# Reading an antibody interface with a bacterial DUF4242 protein

The starting design is an antibody Fv that sits across the helices and adjoining loops of a bacterial DUF4242 domain-containing protein. All structures and binding effects here are computed rather than measured, and they may be mistaken.

The target, possibly one domain of the full protein: MQKYMVSHQLPSGLTREQICQVAEASQQGPEVLGYRSFINLSEGKAFCVLEADSREALAAWFDKLELPYDDIIPVEFEGERGVIEEVMALSTT

The starting design: VH: QVQLVQSGAEVKKPGASVKVSCKASGYNFDDHGMHWVRQAPGQGLEWMGYINPLFGFIKYNEKFKGKATMTSDTSASTAYMELSSLRSDDTAVYYCARYGDDYFPFAYWGQGTTVTVSS VL: DIVMTQSPSTLSASVGDRVTITCKASQSVYDDLAWYQQKPGKAPKLLISDASTLQSGVPSRFSGSGSGTEFTLTISSLQPDDFATYFCQQNYLPPYTFGQGTKLEIK

Co-folded model of the target and the binder:
Amino acid sequence: MQKYMVSHQLPSGLTREQICQVAEASQQGPEVLGYRSFINLSEGKAFCVLEADSREALAAWFDKLELPYDDIIPVEFEGERGVIEEVMALSTT
Amino acid sequence: QVQLVQSGAEVKKPGASVKVSCKASGYNFDDHGMHWVRQAPGQGLEWMGYINPLFGFIKYNEKFKGKATMTSDTSASTAYMELSSLRSDDTAVYYCARYGDDYFPFAYWGQGTTVTVSS
Amino acid sequence: DIVMTQSPSTLSASVGDRVTITCKASQSVYDDLAWYQQKPGKAPKLLISDASTLQSGVPSRFSGSGSGTEFTLTISSLQPDDFATYFCQQNYLPPYTFGQGTKLEIK
Repeated sequence: MQKYMVSHQLPSGLTREQICQVAEASQQGPEVLGYRSFINLSEGKAFCVLEADSREALAAWFDKLELPYDDIIPVEFEGERGVIEEVMALSTT
Repeated sequence: QVQLVQSGAEVKKPGASVKVSCKASGYNFDDHGMHWVRQAPGQGLEWMGYINPLFGFIKYNEKFKGKATMTSDTSASTAYMELSSLRSDDTAVYYCARYGDDYFPFAYWGQGTTVTVSS
Repeated sequence: DIVMTQSPSTLSASVGDRVTITCKASQSVYDDLAWYQQKPGKAPKLLISDASTLQSGVPSRFSGSGSGTEFTLTISSLQPDDFATYFCQQNYLPPYTFGQGTKLEIK
């Protein structure tokens, strides 16, 4: 599986309860694993990091959930507290 | 219980438009997307697209872009599909449908709306 | 688009028979495969989701199997109520396409 960053536009008035329900639903598929989300309800933006077999699989998953998204980008590098590391795709052996 | 009740049958001339309604009850309308499926006489089923009323997000089957326009009205718990520039091959039964609670495929269906386009 | 091909297109059978209907996908849809029953003048009824999950209220004589590109709906012992048209549908990748249908007729 590979790591992807997904951007979302959120509607105004979306509640914490509603976004929690969406987040829980997103964890139900074996094709996709949620990693981390960064959400600002008042500005209507979310950025989610997920693992999936491909960009197409992740897009198909969001369509199955009936959820909008703007961009899906593979994550090549991650930084944590100023330390940058290359993200390696898991290989099946 | 979840129920989807569609508007009645329509007979139209070529070039006209028709707007089919699907009134939902038994759940919070914004919690689920509404899909549209057509079935031409004696033929199989075709998925047309969906609308997510919470996000206002719409995904069309490319085949129906420009033909179908999907909208919704949360205050009326109703989804709509408008077909424009009707042709005789638009004659079909049009269904609204909703996924099951665990995102199972279409567990809930409207009764269907027959649209007949005749010259 | 993912093409779903059902076989046979028409099946004649008697009450008590075991019948199978096959659905083939033009590419892998994993387990994202549903089966529907439709009677004349009625909306389709969901029988099976995720290739093999029987829906609540559907008789246990219905079963589904398969994954990837080949799927089977089985009715272990036909009842009079089972004479209908059956559709498979992939719900992996939009457009969510249906098979052409299999009409199950009384012999």

Numbering is sequential along each chain, and antibody residues are marked heavy or light. Heavy G33, H35, Y50, N52 and Y99 gather around E66, a glutamate in a target loop. Nearby, heavy K59 forms a salt bridge with target D63, and light D32 forms one with target K64. Heavy F55 and F57 cover the nonpolar target residues L67 and P68, while CDR-L3 lies along the target helix bearing A60 and D63.

Each trial is compared with the working design, the best one so far.

## CDR-H2 and CDR-L3 along the target's helix and loop

What happens when heavy N52H puts an imidazole ring in place of an amide in CDR-H2?

Result: Predicted affinity is about the same, so asparagine stays. Its hydrogen bond to the backbone of target E66 gives way to histidine packing against that residue, while heavy F55 loses target L10 and heavy F57 loses target L67. The new packing may offset these losses.

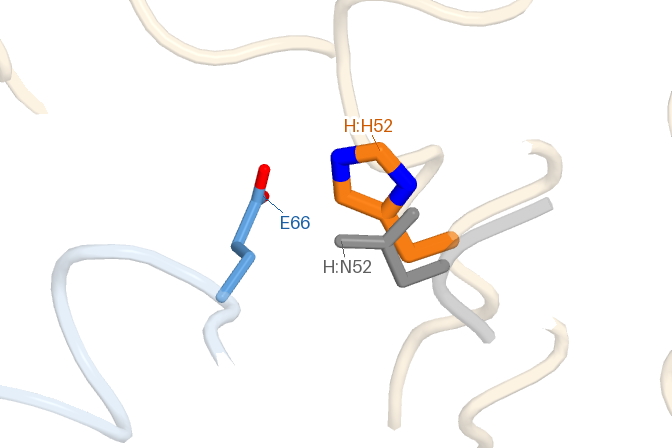
Heavy N52H beside target E66, with the old side chain gray, the new one orange and target residues blue. In every panel, a dashed line is a polar contact in that particular model; the text goes by what most predictions agree on, which may be fewer bonds.

How does the design respond to light P94T in CDR-L3?

Result: The substitution is expected to enhance affinity and joins the working design. Proline only rests against target D63; threonine also hydrogen-bonds to it through both backbone and side chain. Proline has neither a backbone NH nor a hydroxyl, which plausibly explains the gain. The pose also shifts: light Y92 reaches target E56, heavy F55 trades target L10 and L67 for V22, and heavy L54 leaves target L14.

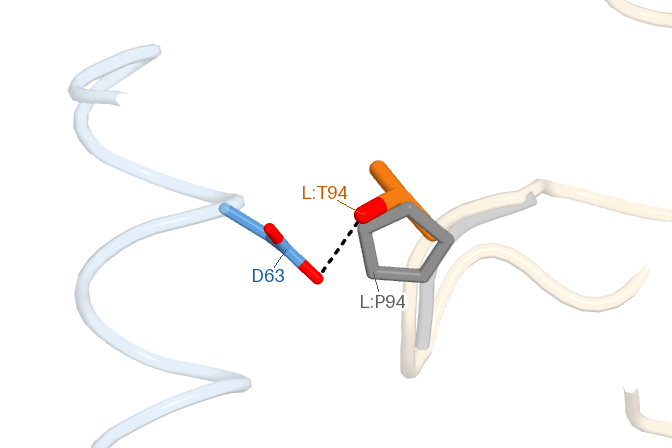
Light P94T beside target D63, with the old binder laid onto the new pose.

Next door, what does the aromatic ring of light L93F do?

Result: It is computed to be unfavorable, and leucine stays. Leucine touches target E56, A59 and A60, whereas phenylalanine misses A59. Light Y92 also loses its hold on target E56, although heavy L54 and F55 regain earlier contacts. A flat ring may fit this helix surface less well than a branched chain.

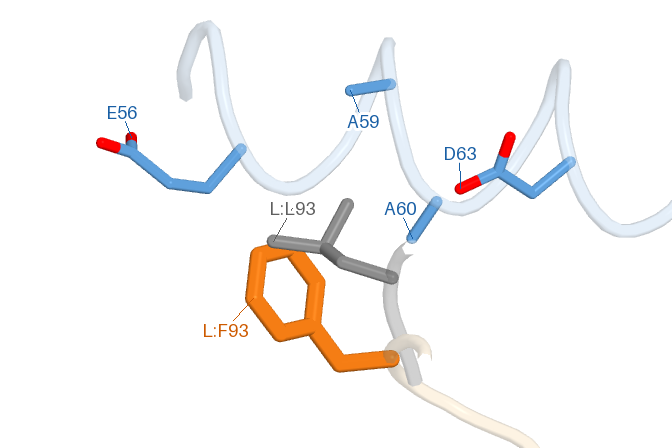
Light L93F with target E56, A59, A60 and D63.

What if light T94K brings a positive charge into this loop?

Result: The variant is expected to be a weaker binder and is set aside. Lysine bonds to the backbone of target D63, replacing threonine's fuller grip. The pose moves, and despite added CDR-H2 contacts, the bonds from heavy G33 to target E66 and from light Y92 to target E56 disappear. Hydrogen-bond geometry seems to matter more here than opposite charge.

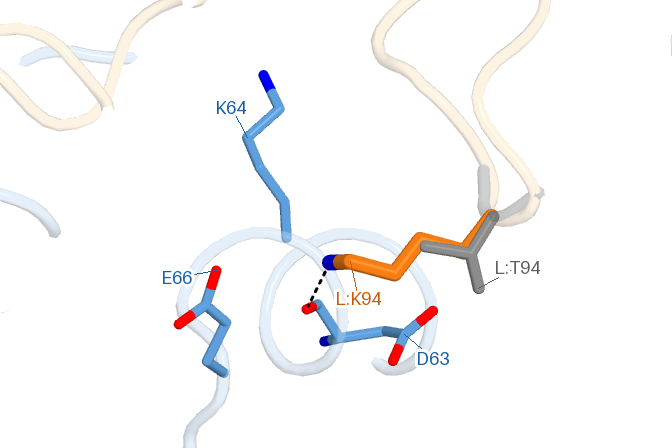
Light T94K with target D63, K64 and E66, the old binder laid onto the new pose.

Back in CDR-H2, what follows when heavy K59I exchanges a charge for a hydrocarbon?

Result: The substitution is predicted to destabilize the complex greatly, so lysine remains. Lysine pairs with target D63 and lies against target P68. The variant cannot be placed reliably, leaving its contacts unknown, but isoleucine's inability to form the salt bridge is a likely cause.

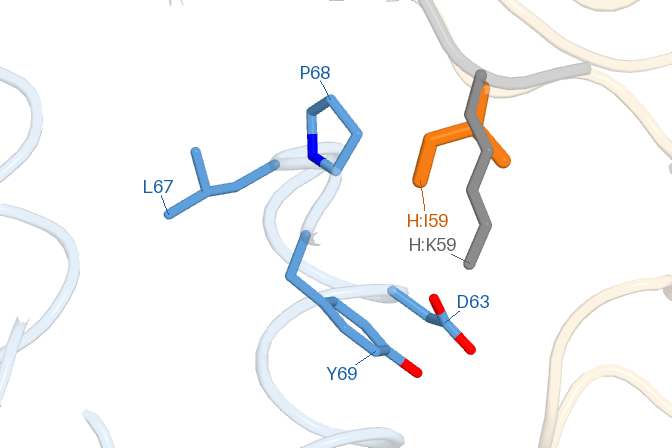
Heavy K59I laid onto the earlier pose, with target D63, L67, P68 and Y69.

How does light Y96I fare near the end of CDR-L3?

Result: It is expected to reduce affinity and is dropped. In the working design, tyrosine only grazes target D63 and K64. Isoleucine makes no lasting contact, and the pose shifts, bringing heavy F55 against target L67. Such faint contacts explain little; the ring may help support the surrounding loops.

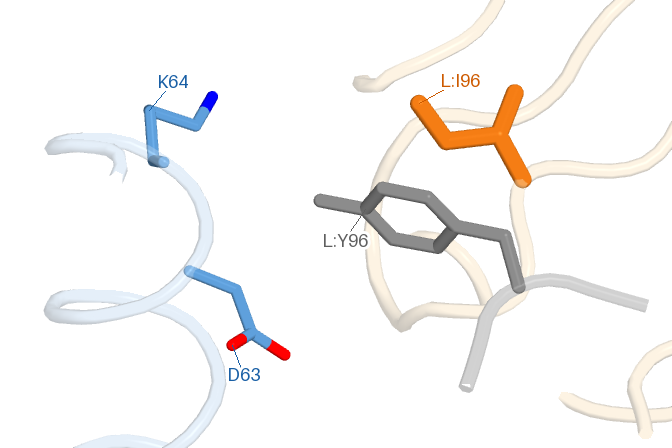
Light Y96I near target D63 and K64.

And light Y92W, which enlarges another ring in that loop?

Result: Computed stability is essentially unchanged, and tyrosine is retained. Tryptophan still lies against target E56 and A60 and adds A57, but gives up the hydrogen bond to E56. Broader packing may balance the missing bond.

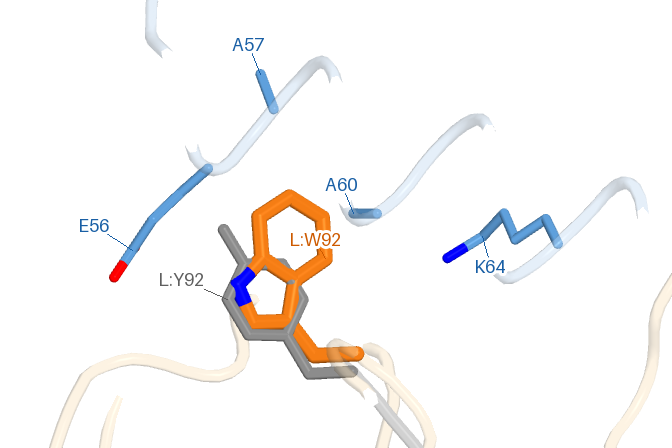
Light Y92W with target E56, A57, A60 and K64.

## CDR-H3 and the neighboring loops

What difference does a hydroxyl make in heavy F104Y, within CDR-H3?

Result: The substitution is predicted to stabilize the complex and is carried forward. Phenylalanine has no persistent target contact, while tyrosine settles against target K64. The slightly longer, more polar side chain may suit a lysine's surroundings, though the modelled contact is packing, with no new hydrogen bond.

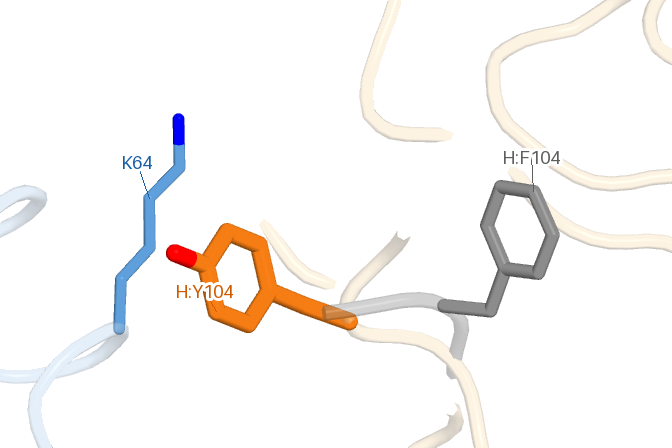
Heavy F104Y beside target K64.

What comes of heavy F57I, which swaps a CDR-H2 ring for a branched chain?

Result: Affinity is expected to hold about level, and phenylalanine stays. The ring covers target P11, V22, L67 and P68; isoleucine meets target E66 and P68. As the pose adjusts, heavy Y50, N52 and L54 lose hydrogen bonds, while heavy D31 gains one to target Q18 and heavy N52 finds the side chain of target E66. The rearrangement appears to compensate.

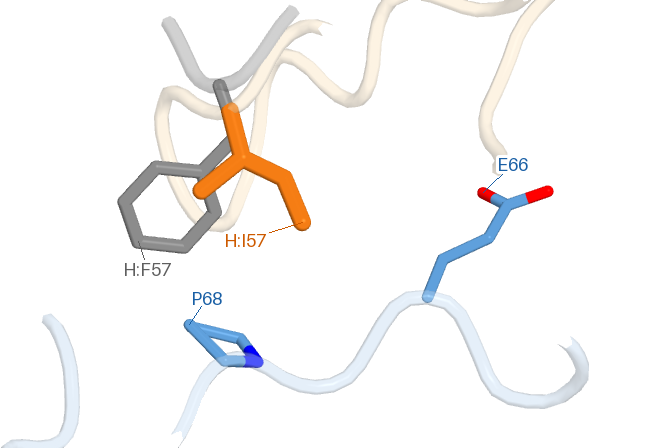
Heavy F57I with target E66 and P68, the old binder laid onto the new pose.

Returning to CDR-L3, what does an acid do in light Y92D?

Result: It is computed to be roughly neutral and is not adopted. Tyrosine's bond to target E56 and its packing on the helix vanish, as does the bond from light Q27 to target E56. Aspartate also sits near that glutamate's like charge. These contacts do not explain the even outcome; perhaps this edge contributes little.

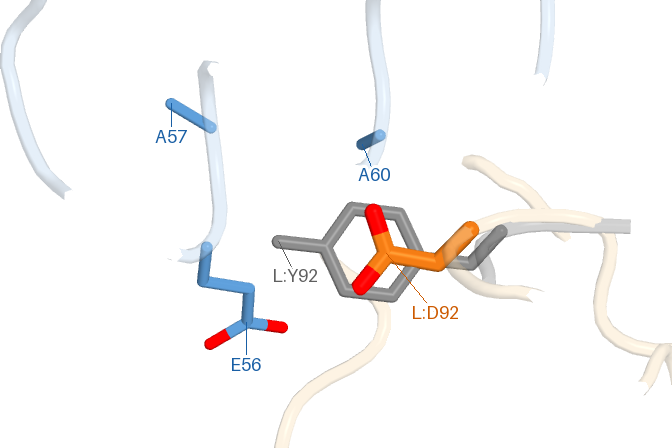
Light Y92D with target E56, A57 and A60.

What about trimming a side chain to a methyl group with light T94A?

Result: The variant is expected to be a much weaker binder, so threonine is kept. Alanine loses the hydrogen bonds and packing with target D63, and contacts elsewhere are reshuffled. Since alanine also has a backbone NH, threonine's advantage probably depends on its side chain as well.

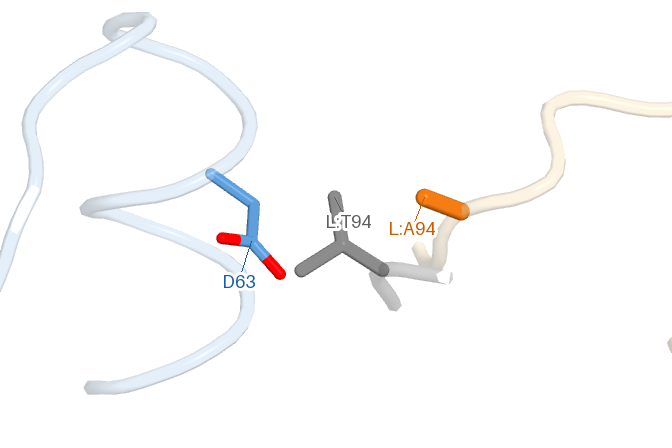
Light T94A beside target D63.

## The heavy-chain face

What does adding a methyl group do in heavy G56A, in CDR-H2?

Result: It is predicted to destabilize the complex, and glycine remains. Both residues merely brush target P11, so contacts offer no explanation. The loop may need a backbone shape that glycine adopts more easily.

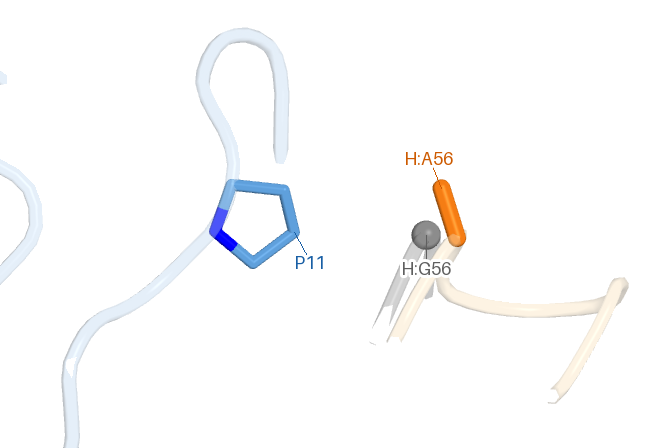
Heavy G56A near target P11.

In CDR-H1, how does the long, positive side chain of heavy G33R fare?

Result: It is expected to reduce affinity sharply and is discarded. Glycine bonds to target E66 through its backbone, while the arginine variant yields no trustworthy pose. Arginine can pair with glutamate, but so close a backbone approach probably leaves it no room.

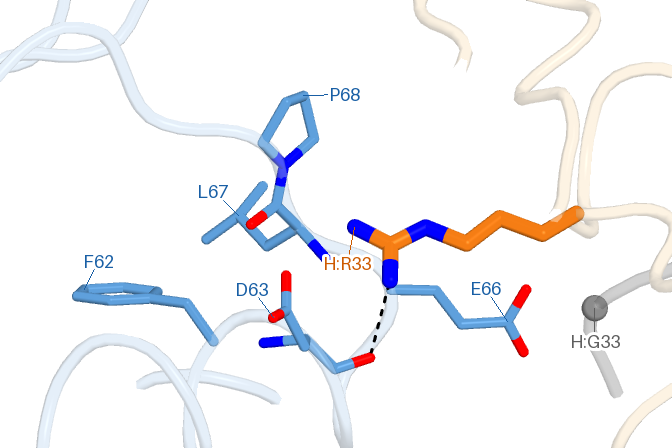
Heavy G33R with target F62, D63, E66, L67 and P68.

What happens when heavy N52Y places a phenol ring in CDR-H2?

Result: The substitution is computed to be favorable and enters the working design. Tyrosine gives up asparagine's bond to the backbone of target E66 and leans against that residue, while heavy Y50 gains a bond to the same backbone. Histidine also packed here without a predicted gain, so the larger ring or the neighbor's added bond may make the difference.

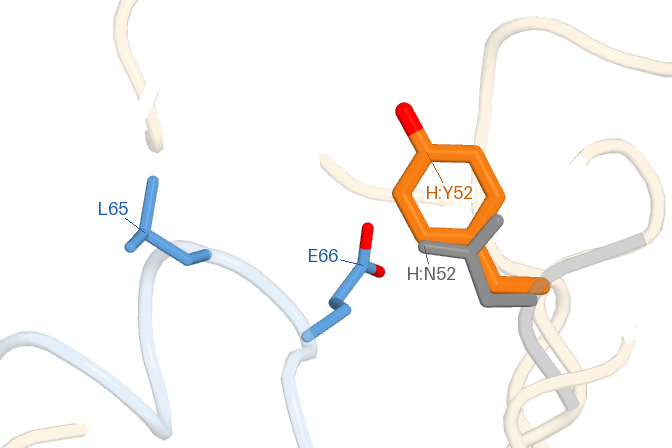
Heavy N52Y with target L65 and E66.

And if that neighbor becomes a lysine, in heavy Y50K?

Result: This is computed to be strongly unfavorable, and tyrosine stays. Tyrosine lies against target E66 and bonds to the backbone of target E66 and L67. No dependable pose emerges with lysine, whose flexible chain presumably cannot replace a ring holding a hydroxyl in position.

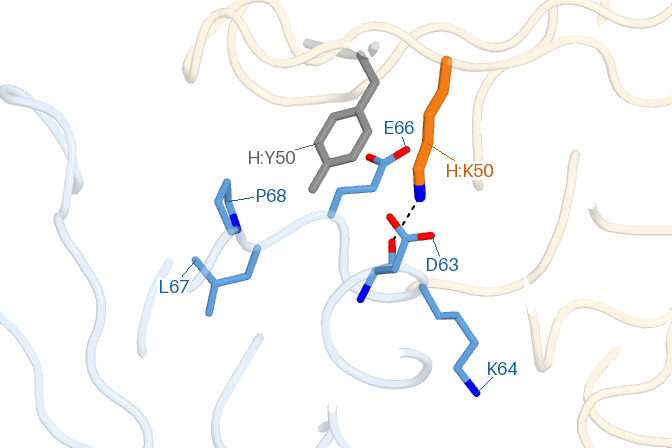
Heavy Y50K laid onto the earlier pose, with target D63, K64, E66, L67 and P68.

What does removing a CDR-H3 hydroxyl do in heavy Y103F?

Result: Expected affinity scarcely differs, and the working design is unchanged. Tyrosine rests on target K64, whereas phenylalanine makes no consistent contact, suggesting that this contact adds little.

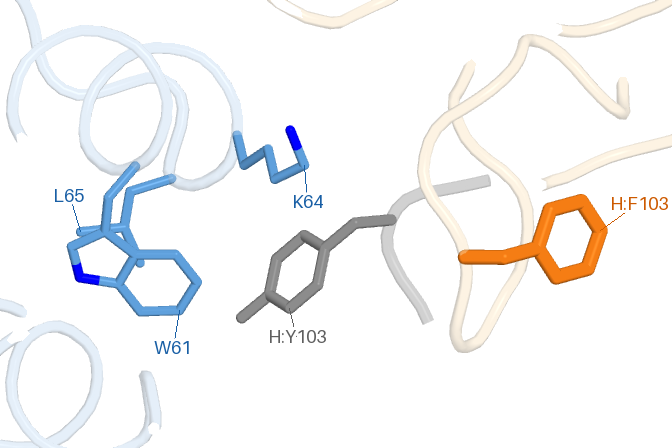
Heavy Y103F with target W61, K64 and L65.

## The whole interface

The best design carries light P94T + heavy F104Y + heavy N52Y. It is expected to be a much stronger binder than the start, and its interface is modelled with confidence.

Its sequence: VH: QVQLVQSGAEVKKPGASVKVSCKASGYNFDDHGMHWVRQAPGQGLEWMGYIYPLFGFIKYNEKFKGKATMTSDTSASTAYMELSSLRSDDTAVYYCARYGDDYYPFAYWGQGTTVTVSS VL: DIVMTQSPSTLSASVGDRVTITCKASQSVYDDLAWYQQKPGKAPKLLISDASTLQSGVPSRFSGSGSGTEFTLTISSLQPDDFATYFCQQNYLTPYTFGQGTKLEIK

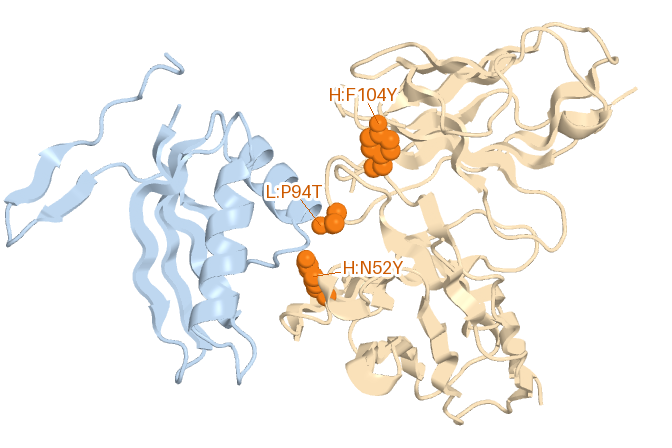
The final complex, with the target pale blue, the binder pale orange and side chains that differ from the start as orange spheres.

What, then, does this target want? The predictions favor a close fit around target D63, K64 and E66. For target D63, they favor the salt bridge from heavy K59 and the compact hydrogen-bonding side chain of light T94. Target K64 is met by heavy Y104 and by light D32, which was not varied. Around target E66, they favor glycine at heavy 33 and tyrosines at heavy 50 and 52.

In supporting positions, the predictions prefer light L93, light Y96 and heavy G56 to the alternatives tried. Light 92, heavy 57 and heavy 103 are more forgiving, even when contacts are lost.

They argue against removing the side chains that hold target D63, and against adding positive charge simply because the site is acidic. Lysine at light 94 or heavy 50 and arginine at heavy 33 are all expected to reduce affinity, suggesting that a charge helps only where its side chain also fits.